User: A tryptophan sits in a helix at the binding site on my target, the calponin-homology domain of Drosophila Protein sickie. What suits the surface around it?

Target: RDYAEIYTDWANYYLERAKSKRKVTDLSADCRDGLLLAEVIEAVTSFKVPDLVKKPKNQQQMFDNVNSCLHVLRSQSVGGLENITTNDICAGRLKAVLALFFALSRFKQ

Starting nanobody: QLQLVESGGGLVQAGGSMRLSCAASRNVELYSLGWHRQAPGKQRELVAKISVSTTTYADSVKGRFTISRDNTKNTVYLQMNSLKVEDTAVYYCAALSFDTLDEYWGQGTQVTVSS

This is the structural model for those sequences.
């Protein structure tokens, strides 16, 4: 069982229903700049992630985008995010990305 | 509980064609559907899957196999053309619920390709 494949299909299902032009092809790598993750969050939950840098040019701008994503989820009481850091997501750490998608999928249920 | 029942397997000569069907016990519109296979002594591997509009194929079957679905019949199909002896395996239908992430599996159907 490959949870990265499962959450990739899951995210793409919602992105397609939201008529997004984006597609997840590498779950952990594609979340690093915060933009795809913000689209997935909006498609799944309808929560809009504010203040995104649309063309991030450095690590700080990517960090700010991912941080905004996590902040929105935490502010909406999505559980299971306590041990997930912005740095882990920006680093493409698969375990952290899977924990994030687990939390998001449970919230959606 | 979703139940999946495969049919259409059997014996076929190399170079031939075969179509597998998998009937679901309920509406599958909100499911990712797919086919996996397991040859003797090998690990189960993905053959093809279909979500809303996206299909994915294993490299070994690209250009020869086509997955399709008919949501009005709650059925997924695998059209297998240009069959090779290496395609011999038990073929399993699988479904993943996009709402719950629960996985469901059929009992499998044998496909044997003779030279």
């Amino acid at each position: 069982r490959d949870y990265a494949e499962i959450y990739t299909d899951w995210a793409n299902y919602y992105l397609e229903r939201a008529k997004s032009k984006r597609k997840v092809t590498d779950l952990s790598a594609d979340c690093r700049d915060g933009l795809l993750l913000a689209e997935v969050i909006e498609a799944v939950t309808s929560f809009k992630v504010p203040d995104l840098v649309k063309k991030p040019k450095n690590q700080q701008q990517m960090f700010d985008n991912v941080n905004s994503c996590l902040h929105v989820l935490r502010s909406q009481s999505v559980g299971g995010l306590e041990n997930i850091t912005t740095n882990d997501i920006c680093a493409g750490r698969l375990k952290a990305v899977l924990a994030l998608f687990f939390a998001l999928s449970r919230f959606k249920q | 509980q979703l139940q999946l029942v495969e049919s259409g397997g059997g014996l076929v000569q190399a170079g031939g064609s075969m179509r597998l069907s998998c009937a679901a016990s309920r509406n599958v519109e909100l499911y990712s559907l797919g086919w996996h296979r397991q040859a003797p002594g090998k690990q189960r591997e993905l053959v093809a899957k279909i979500s809303v509009s996206t299909t994915t194929y294993a490299d070994s079957v690209k250009g020869r196999f086509t997955i399709s679905r008919d949501n009005t019949k709650n059925t997924v199909y695998l059209q297998m053309n240009s069959l090779k002896v290496e395609d011999t395996a038990v073929y399993y239908c699988a479904a993943l619920s996009f709402d719950t992430l629960d996985e469901y599996w059929g009992q499998g159907t044998q496909v044997t390709v003779s030279s």

Model: That is target W10, near hydrophobic I6, Y7 and Y13 and acidic E5, D9 and E16. All structures and binding outcomes here are computed predictions, not measurements.

User: Swaps are always in the binder. What about S53->Y + D99->T? S53 in CDR2 hydrogen-bonds to target E16; D99 in CDR3 grazes target Y14 and Q109.

Model: This mutant ranks worse than the start and has no reliable pose. Losing serine's hydrogen bond may contribute.

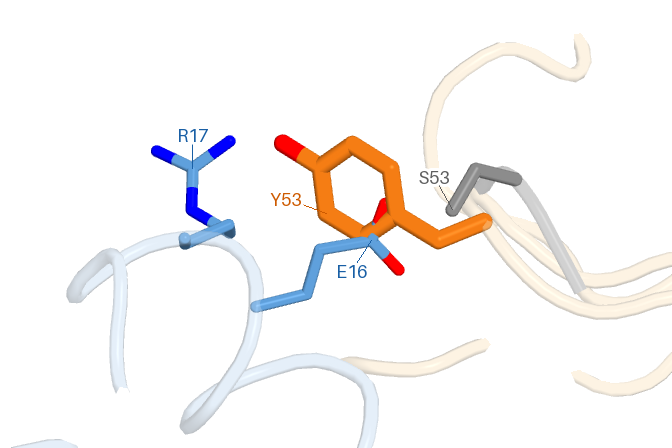
S53->Y overlaid on the earlier pose near target E16 and R17, with old side chain gray, new orange and target blue. These views use one predicted model apiece and draw its polar contacts as dashes; a bond that most other predictions lack is treated as absent in the text.

User: V52->M + T100->K? V52 rests against target Y13 and E16; T100's backbone bonds to target Q109.

Model: The pair is predicted to diminish binding. Its placement is too uncertain to show why.

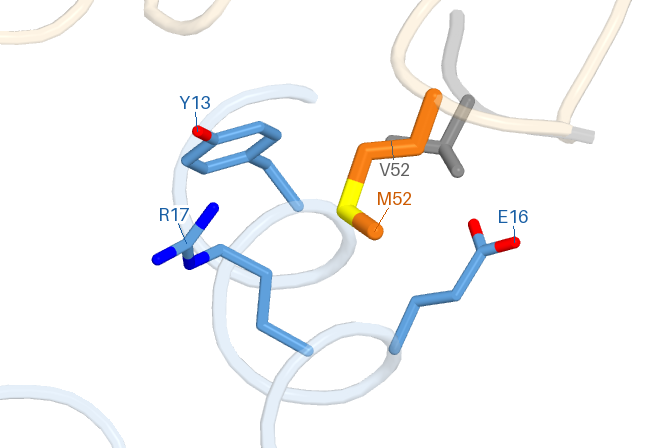
V52->M beside target Y13, E16 and R17.

User: L96->K + F98->Y? L96 touches target I6; F98 lies against target D9, W10 and Y13, its backbone bonding to W10.

Model: It underperforms in silico, without a settled pose. Charged lysine may be a poor partner for isoleucine.

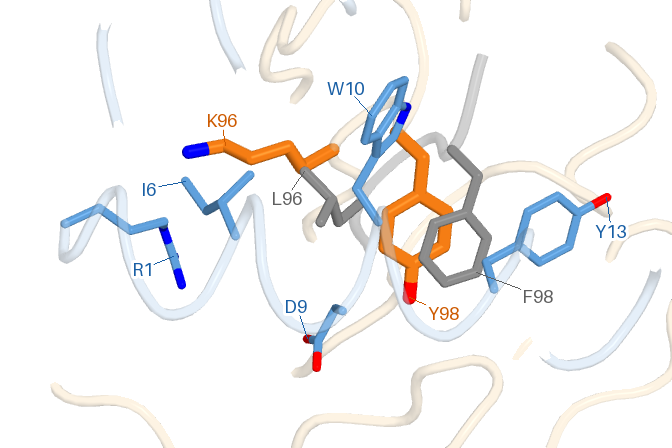
L96->K + F98->Y near target I6, W10 and Y13.

User: T100->R + L101->H? T100 bonds to target Q109, and L101 nestles against target I6, Y7 and W10.

Model: A weaker binder is expected. No clear pose emerges, but polar histidine may suit that greasy patch less.

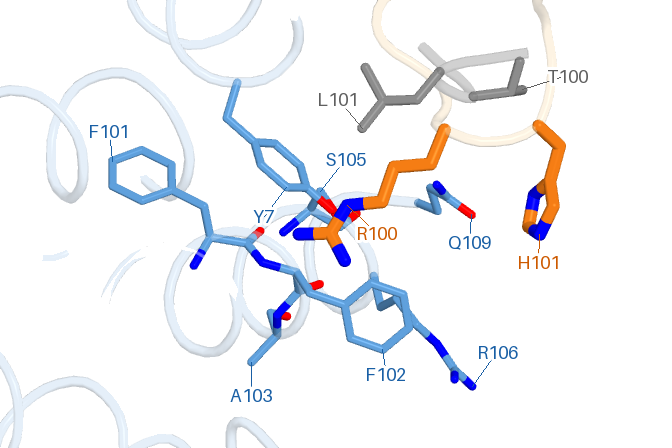
T100->R + L101->H overlaid on the earlier pose near target Y7 and Q109.

User: L96->Y + F98->I, replacing the residues against target I6 and W10?

Model: This ranks worse and cannot be placed reliably. Both replacements remain largely hydrophobic, so shape may matter too.

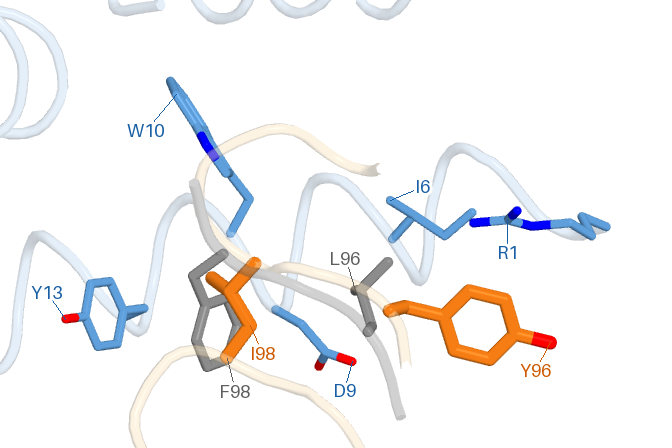
L96->Y + F98->I near target I6, W10 and Y13.

User: S53->A + L96->N, changing the partners of target E16 and I6?

Model: These are predicted to be deleterious. The pose is uncertain; losing either the hydroxyl or leucine's packing could be responsible.

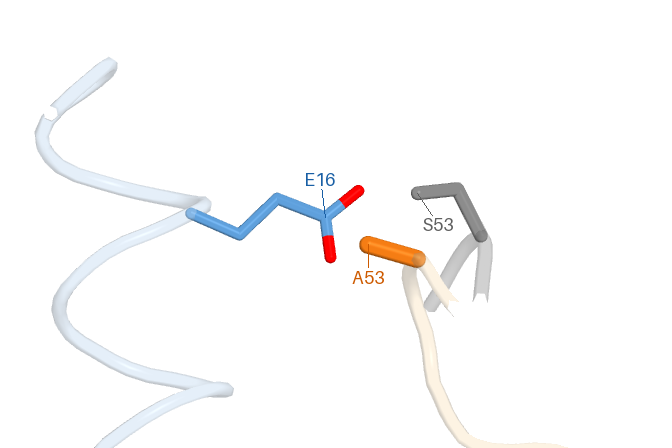
S53->A overlaid on the earlier pose beside target E16.

User: V52->G + D99->E? Valine contacts target Y13 and E16, while aspartate skims target Y14 and Q109.

Model: This ranks far better and becomes the best design so far. G52 only brushes target E16, and E99 target Q109, so these contacts don't explain the gain. Glycine might let CDR2 settle differently, but neither swap is isolated. Both carry forward.

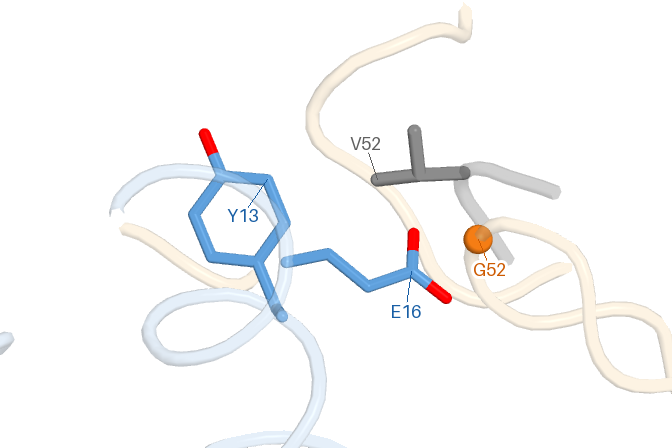
V52->G beside target Y13 and E16.

User: E29->I + T100->K? E29 in CDR1 grazes target Y13; T100's backbone bonds to target Q109.

Model: Against the best design so far, a much weaker binder is expected. Both contacts persist, leaving the drop unexplained.

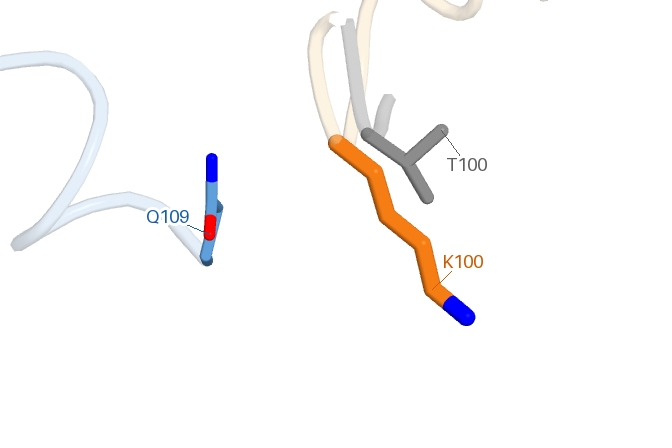
T100->K beside target Q109.

User: L30->I + F98->L? L30 now just brushes target Y13; F98 spans target D9, W10 and Y13.

Model: It ranks worse. I30 keeps the light contact, and binder S32 gains a hydrogen bond to target D9. However, L98 loses both packing and backbone bonding with target W10, a plausible cost.

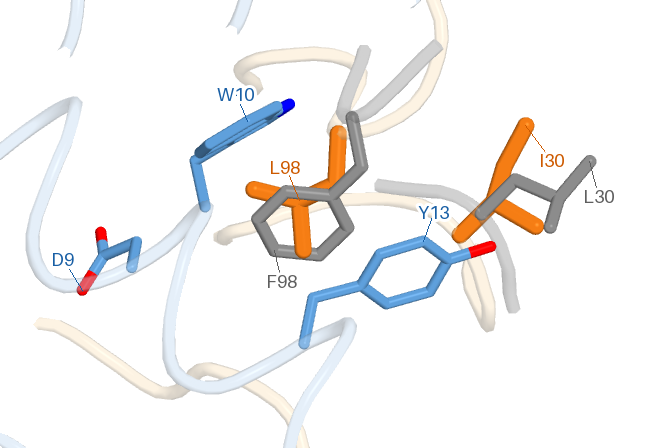
L30->I + F98->L near target D9, W10 and Y13.

User: G52->I + L101->I? G52 scarcely reaches target E16; L101 rests on target Y7 and W10.

Model: Binding is predicted to diminish sharply, with no dependable pose. Isoleucine branches close to the backbone, which might constrain either loop.

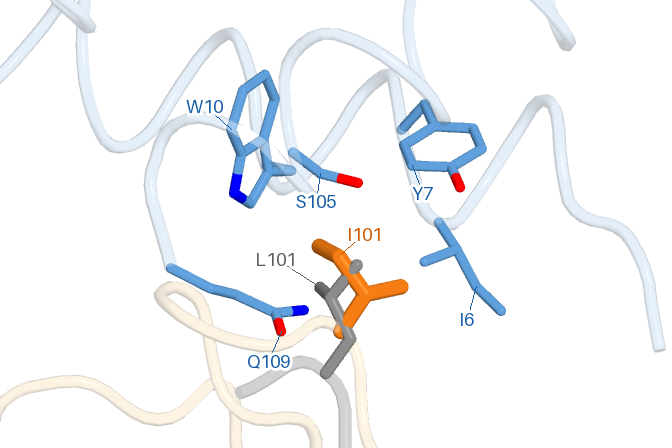
L101->I near target I6, Y7 and W10.

User: S51->R + S53->M? S51 sits against target D9; S53 bonds to target E16 through backbone and side chain.

Model: This underperforms badly in silico. R51 forms salt bridges with target D9 and E16 and touches Y13, but M53 has no lasting contact. The new bridges may not repay the lost hydrogen bonds.

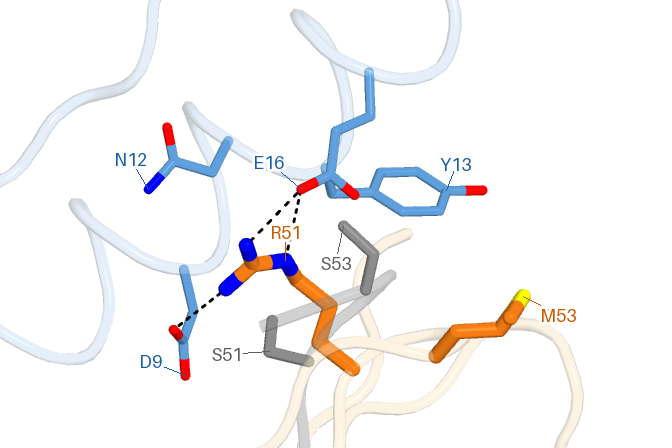
S51->R + S53->M near target D9, Y13 and E16.

User: K49->N + S51->Y? K49 forms salt bridges with target E5 and D9; S51 touches the latter.

Model: The mutant ranks far worse. Both new residues hydrogen-bond to target D9, and Y51 lies against target D9, N12 and Y13. Removing a positive charge beside two acids may outweigh that.

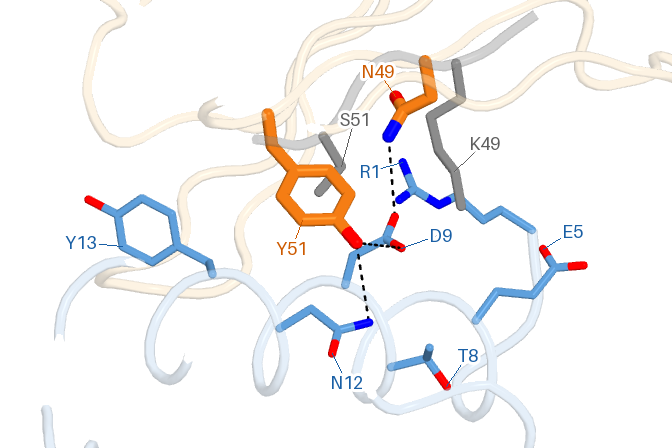
K49->N + S51->Y near target E5, D9, N12 and Y13.

User: F98->L + E99->V? F98 covers target W10 and its neighbors; E99 grazes target Q109.

Model: They are predicted to be strongly deleterious, and the pose is unresolved. The earlier L98 mutant suffers less, hinting that glutamate matters, though that mutant also differs at binder position 30.

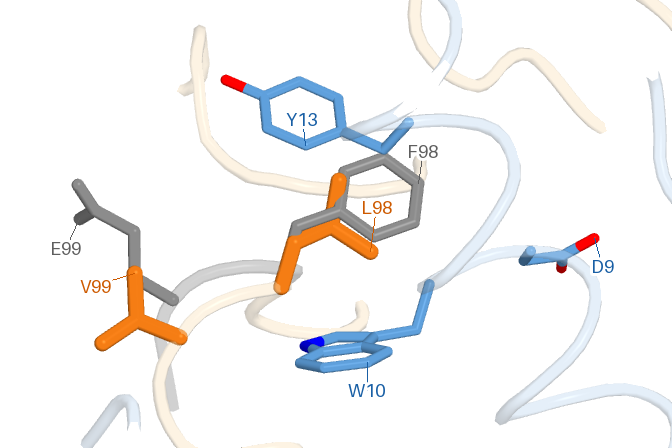
F98->L + E99->V near target D9, W10 and Y13.

User: G52->L + L96->F? G52 brushes target E16; L96 meets target I6.

Model: This is expected to bind much more weakly. L52 reaches target Y13, E16 and R17, F96 keeps target I6, and binder T54 gains a hydrogen bond to target E16. The added contacts don't account for the decline.

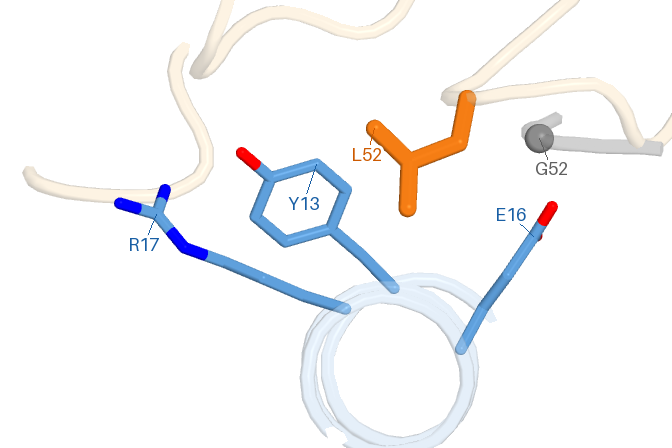
G52->L beside target Y13, E16 and R17.

User: L30->I + T54->R? L30 skims target Y13; T54 touches and hydrogen-bonds to target K23.

Model: It outperforms the best design so far in silico, and both swaps are kept. I30 still skims target Y13, while R54 lies against target N12. Positive charge may suit this acidic helix, though either swap could be responsible.

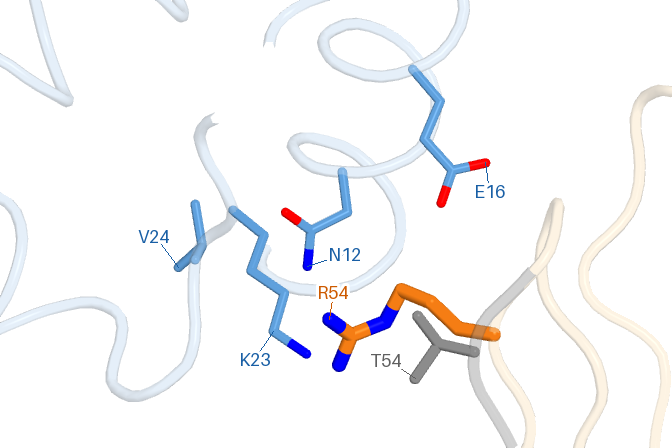
T54->R near target N12, E16 and K23.

User: F98->R + T100->I? F98 covers target D9, W10 and Y13; T100 bonds to target Q109.

Model: That ranks far worse, with no trustworthy placement. Burying arginine's charge where the ring sits could be costly.

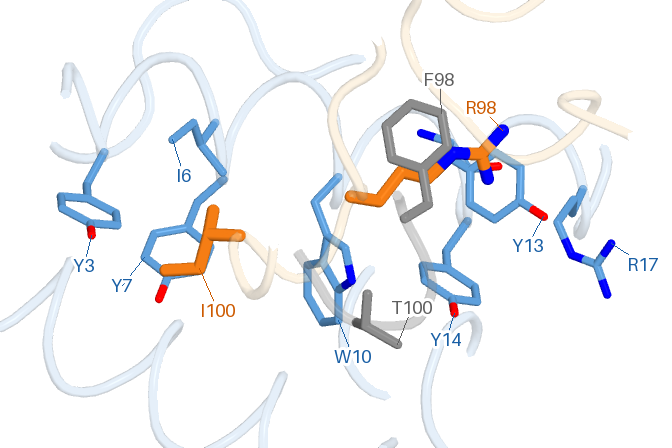
F98->R + T100->I overlaid on the earlier pose near target W10 and Y13.

User: G52->R + F98->N? Glycine hardly meets target E16, while phenylalanine covers target D9, W10 and Y13.

Model: Together they are predicted to boost binding greatly, and both carry forward. The pose shifts: R52 lies along target D9, N12 and Y13 and forms a salt bridge with E16, while N98 contacts target I6 and W10. Binder E29 and I30 settle against target Y13, with I30 also reaching target W10. Binder K49 loses its bridge to target D9, and binder S53 its bonds to target E16. Arginine and CDR1 may take over the ring's packing, but the swaps can only be credited jointly.

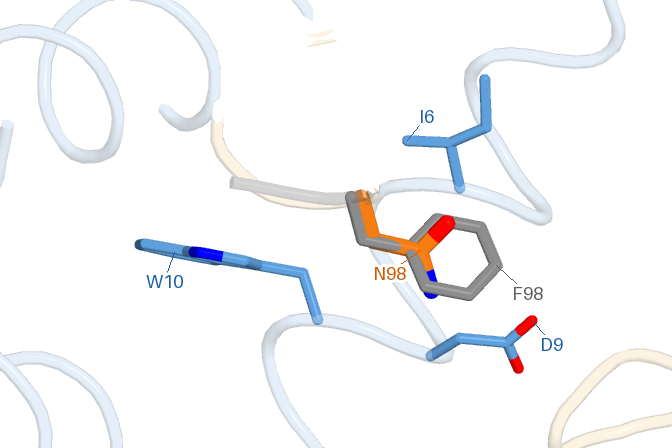
F98->N near target I6, D9 and W10, with the old binder overlaid on the new pose.

User: S53->Y + E99->S? S53 now hydrogen-bonds to target D9; E99 bonds to target W10 and Y14, and through its backbone to Q109.

Model: This ranks far worse, and the pose moves again. Y53 contacts target D9, N12, Y13 and E16; S99's backbone bonds to target W10 and Y14. Binder R54 and L101 gain contacts, but binder E29, I30 and S51 lose their holds on target Y13, W10 and E5, respectively, which may cost more.

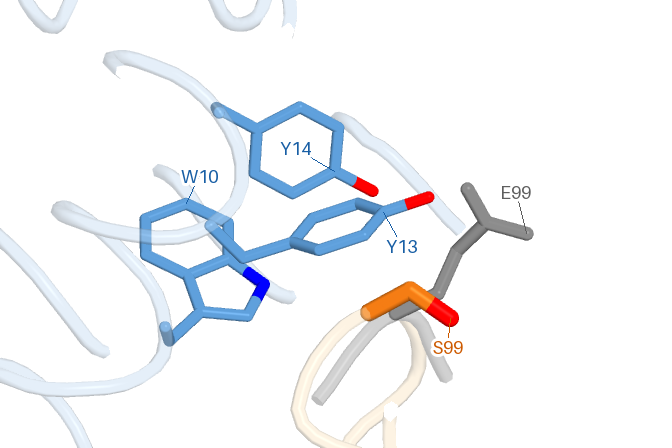
E99->S near target W10, Y13 and Y14, with the old binder overlaid on the new pose.

User: I30->F + R52->G? I30 fits against target W10, Y13 and Y14; R52 stretches along the helix to target E16.

Model: A far weaker binder is expected, with no convincing pose. Glycine serves earlier alongside binder F98, so the shifted arrangement may depend on arginine. F30 might also crowd the target's rings.

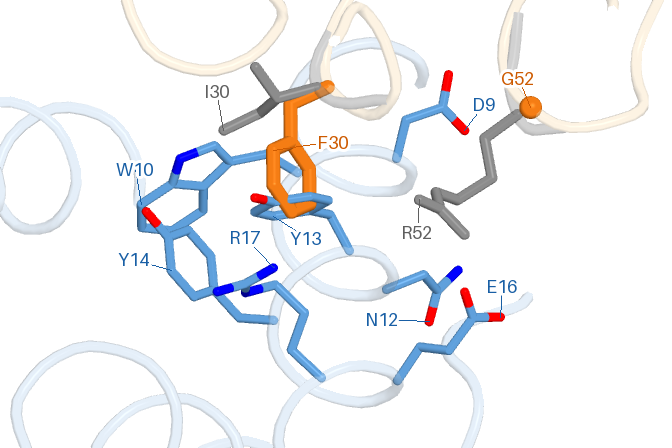
I30->F + R52->G overlaid on the earlier pose near target W10, Y13 and E16.

User: Which design ranks best overall?

Model: The one carrying L30->I + V52->R + T54->R + F98->N + D99->E. It ranks far better than the start, with a confidently predicted interface.

Its sequence: QLQLVESGGGLVQAGGSMRLSCAASRNVEIYSLGWHRQAPGKQRELVAKISRSRTTYADSVKGRFTISRDNTKNTVYLQMNSLKVEDTAVYYCAALSNETLDEYWGQGTQVTVSS

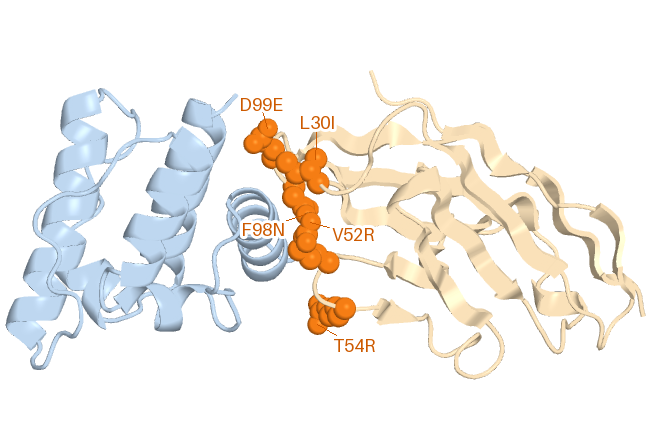
The final complex, target pale blue and binder pale orange, with side chains that differ from the start as orange spheres.

User: What does this target want from a binder?

Model: The predictions favor positive CDR2 side chains facing its acids: K49 with target E5, R54 with target D2 and E5, and R52 with target E16. Between them, small hydroxyl-bearing S51 and S53 hydrogen-bond to target D9.

They also favor aliphatic packing: I30 against target W10, Y13 and Y14, L96 against target I6, and L101 against target Y3 and I6. Compact N98 suits target W10 when paired with binder R52. Binder E99 hydrogen-bonds to target W10 and Y14, binder T100 meets target Q109, and binder E103 pairs with target R1.

Mutants with bulky residues at binder 51 or 53, larger hydrophobics at 52, positive charge at 100, or replacements for leucine 96 or 101 all rank worse. Since the swaps come in pairs, these are cautions about combinations, and a position's preference may change with the pose.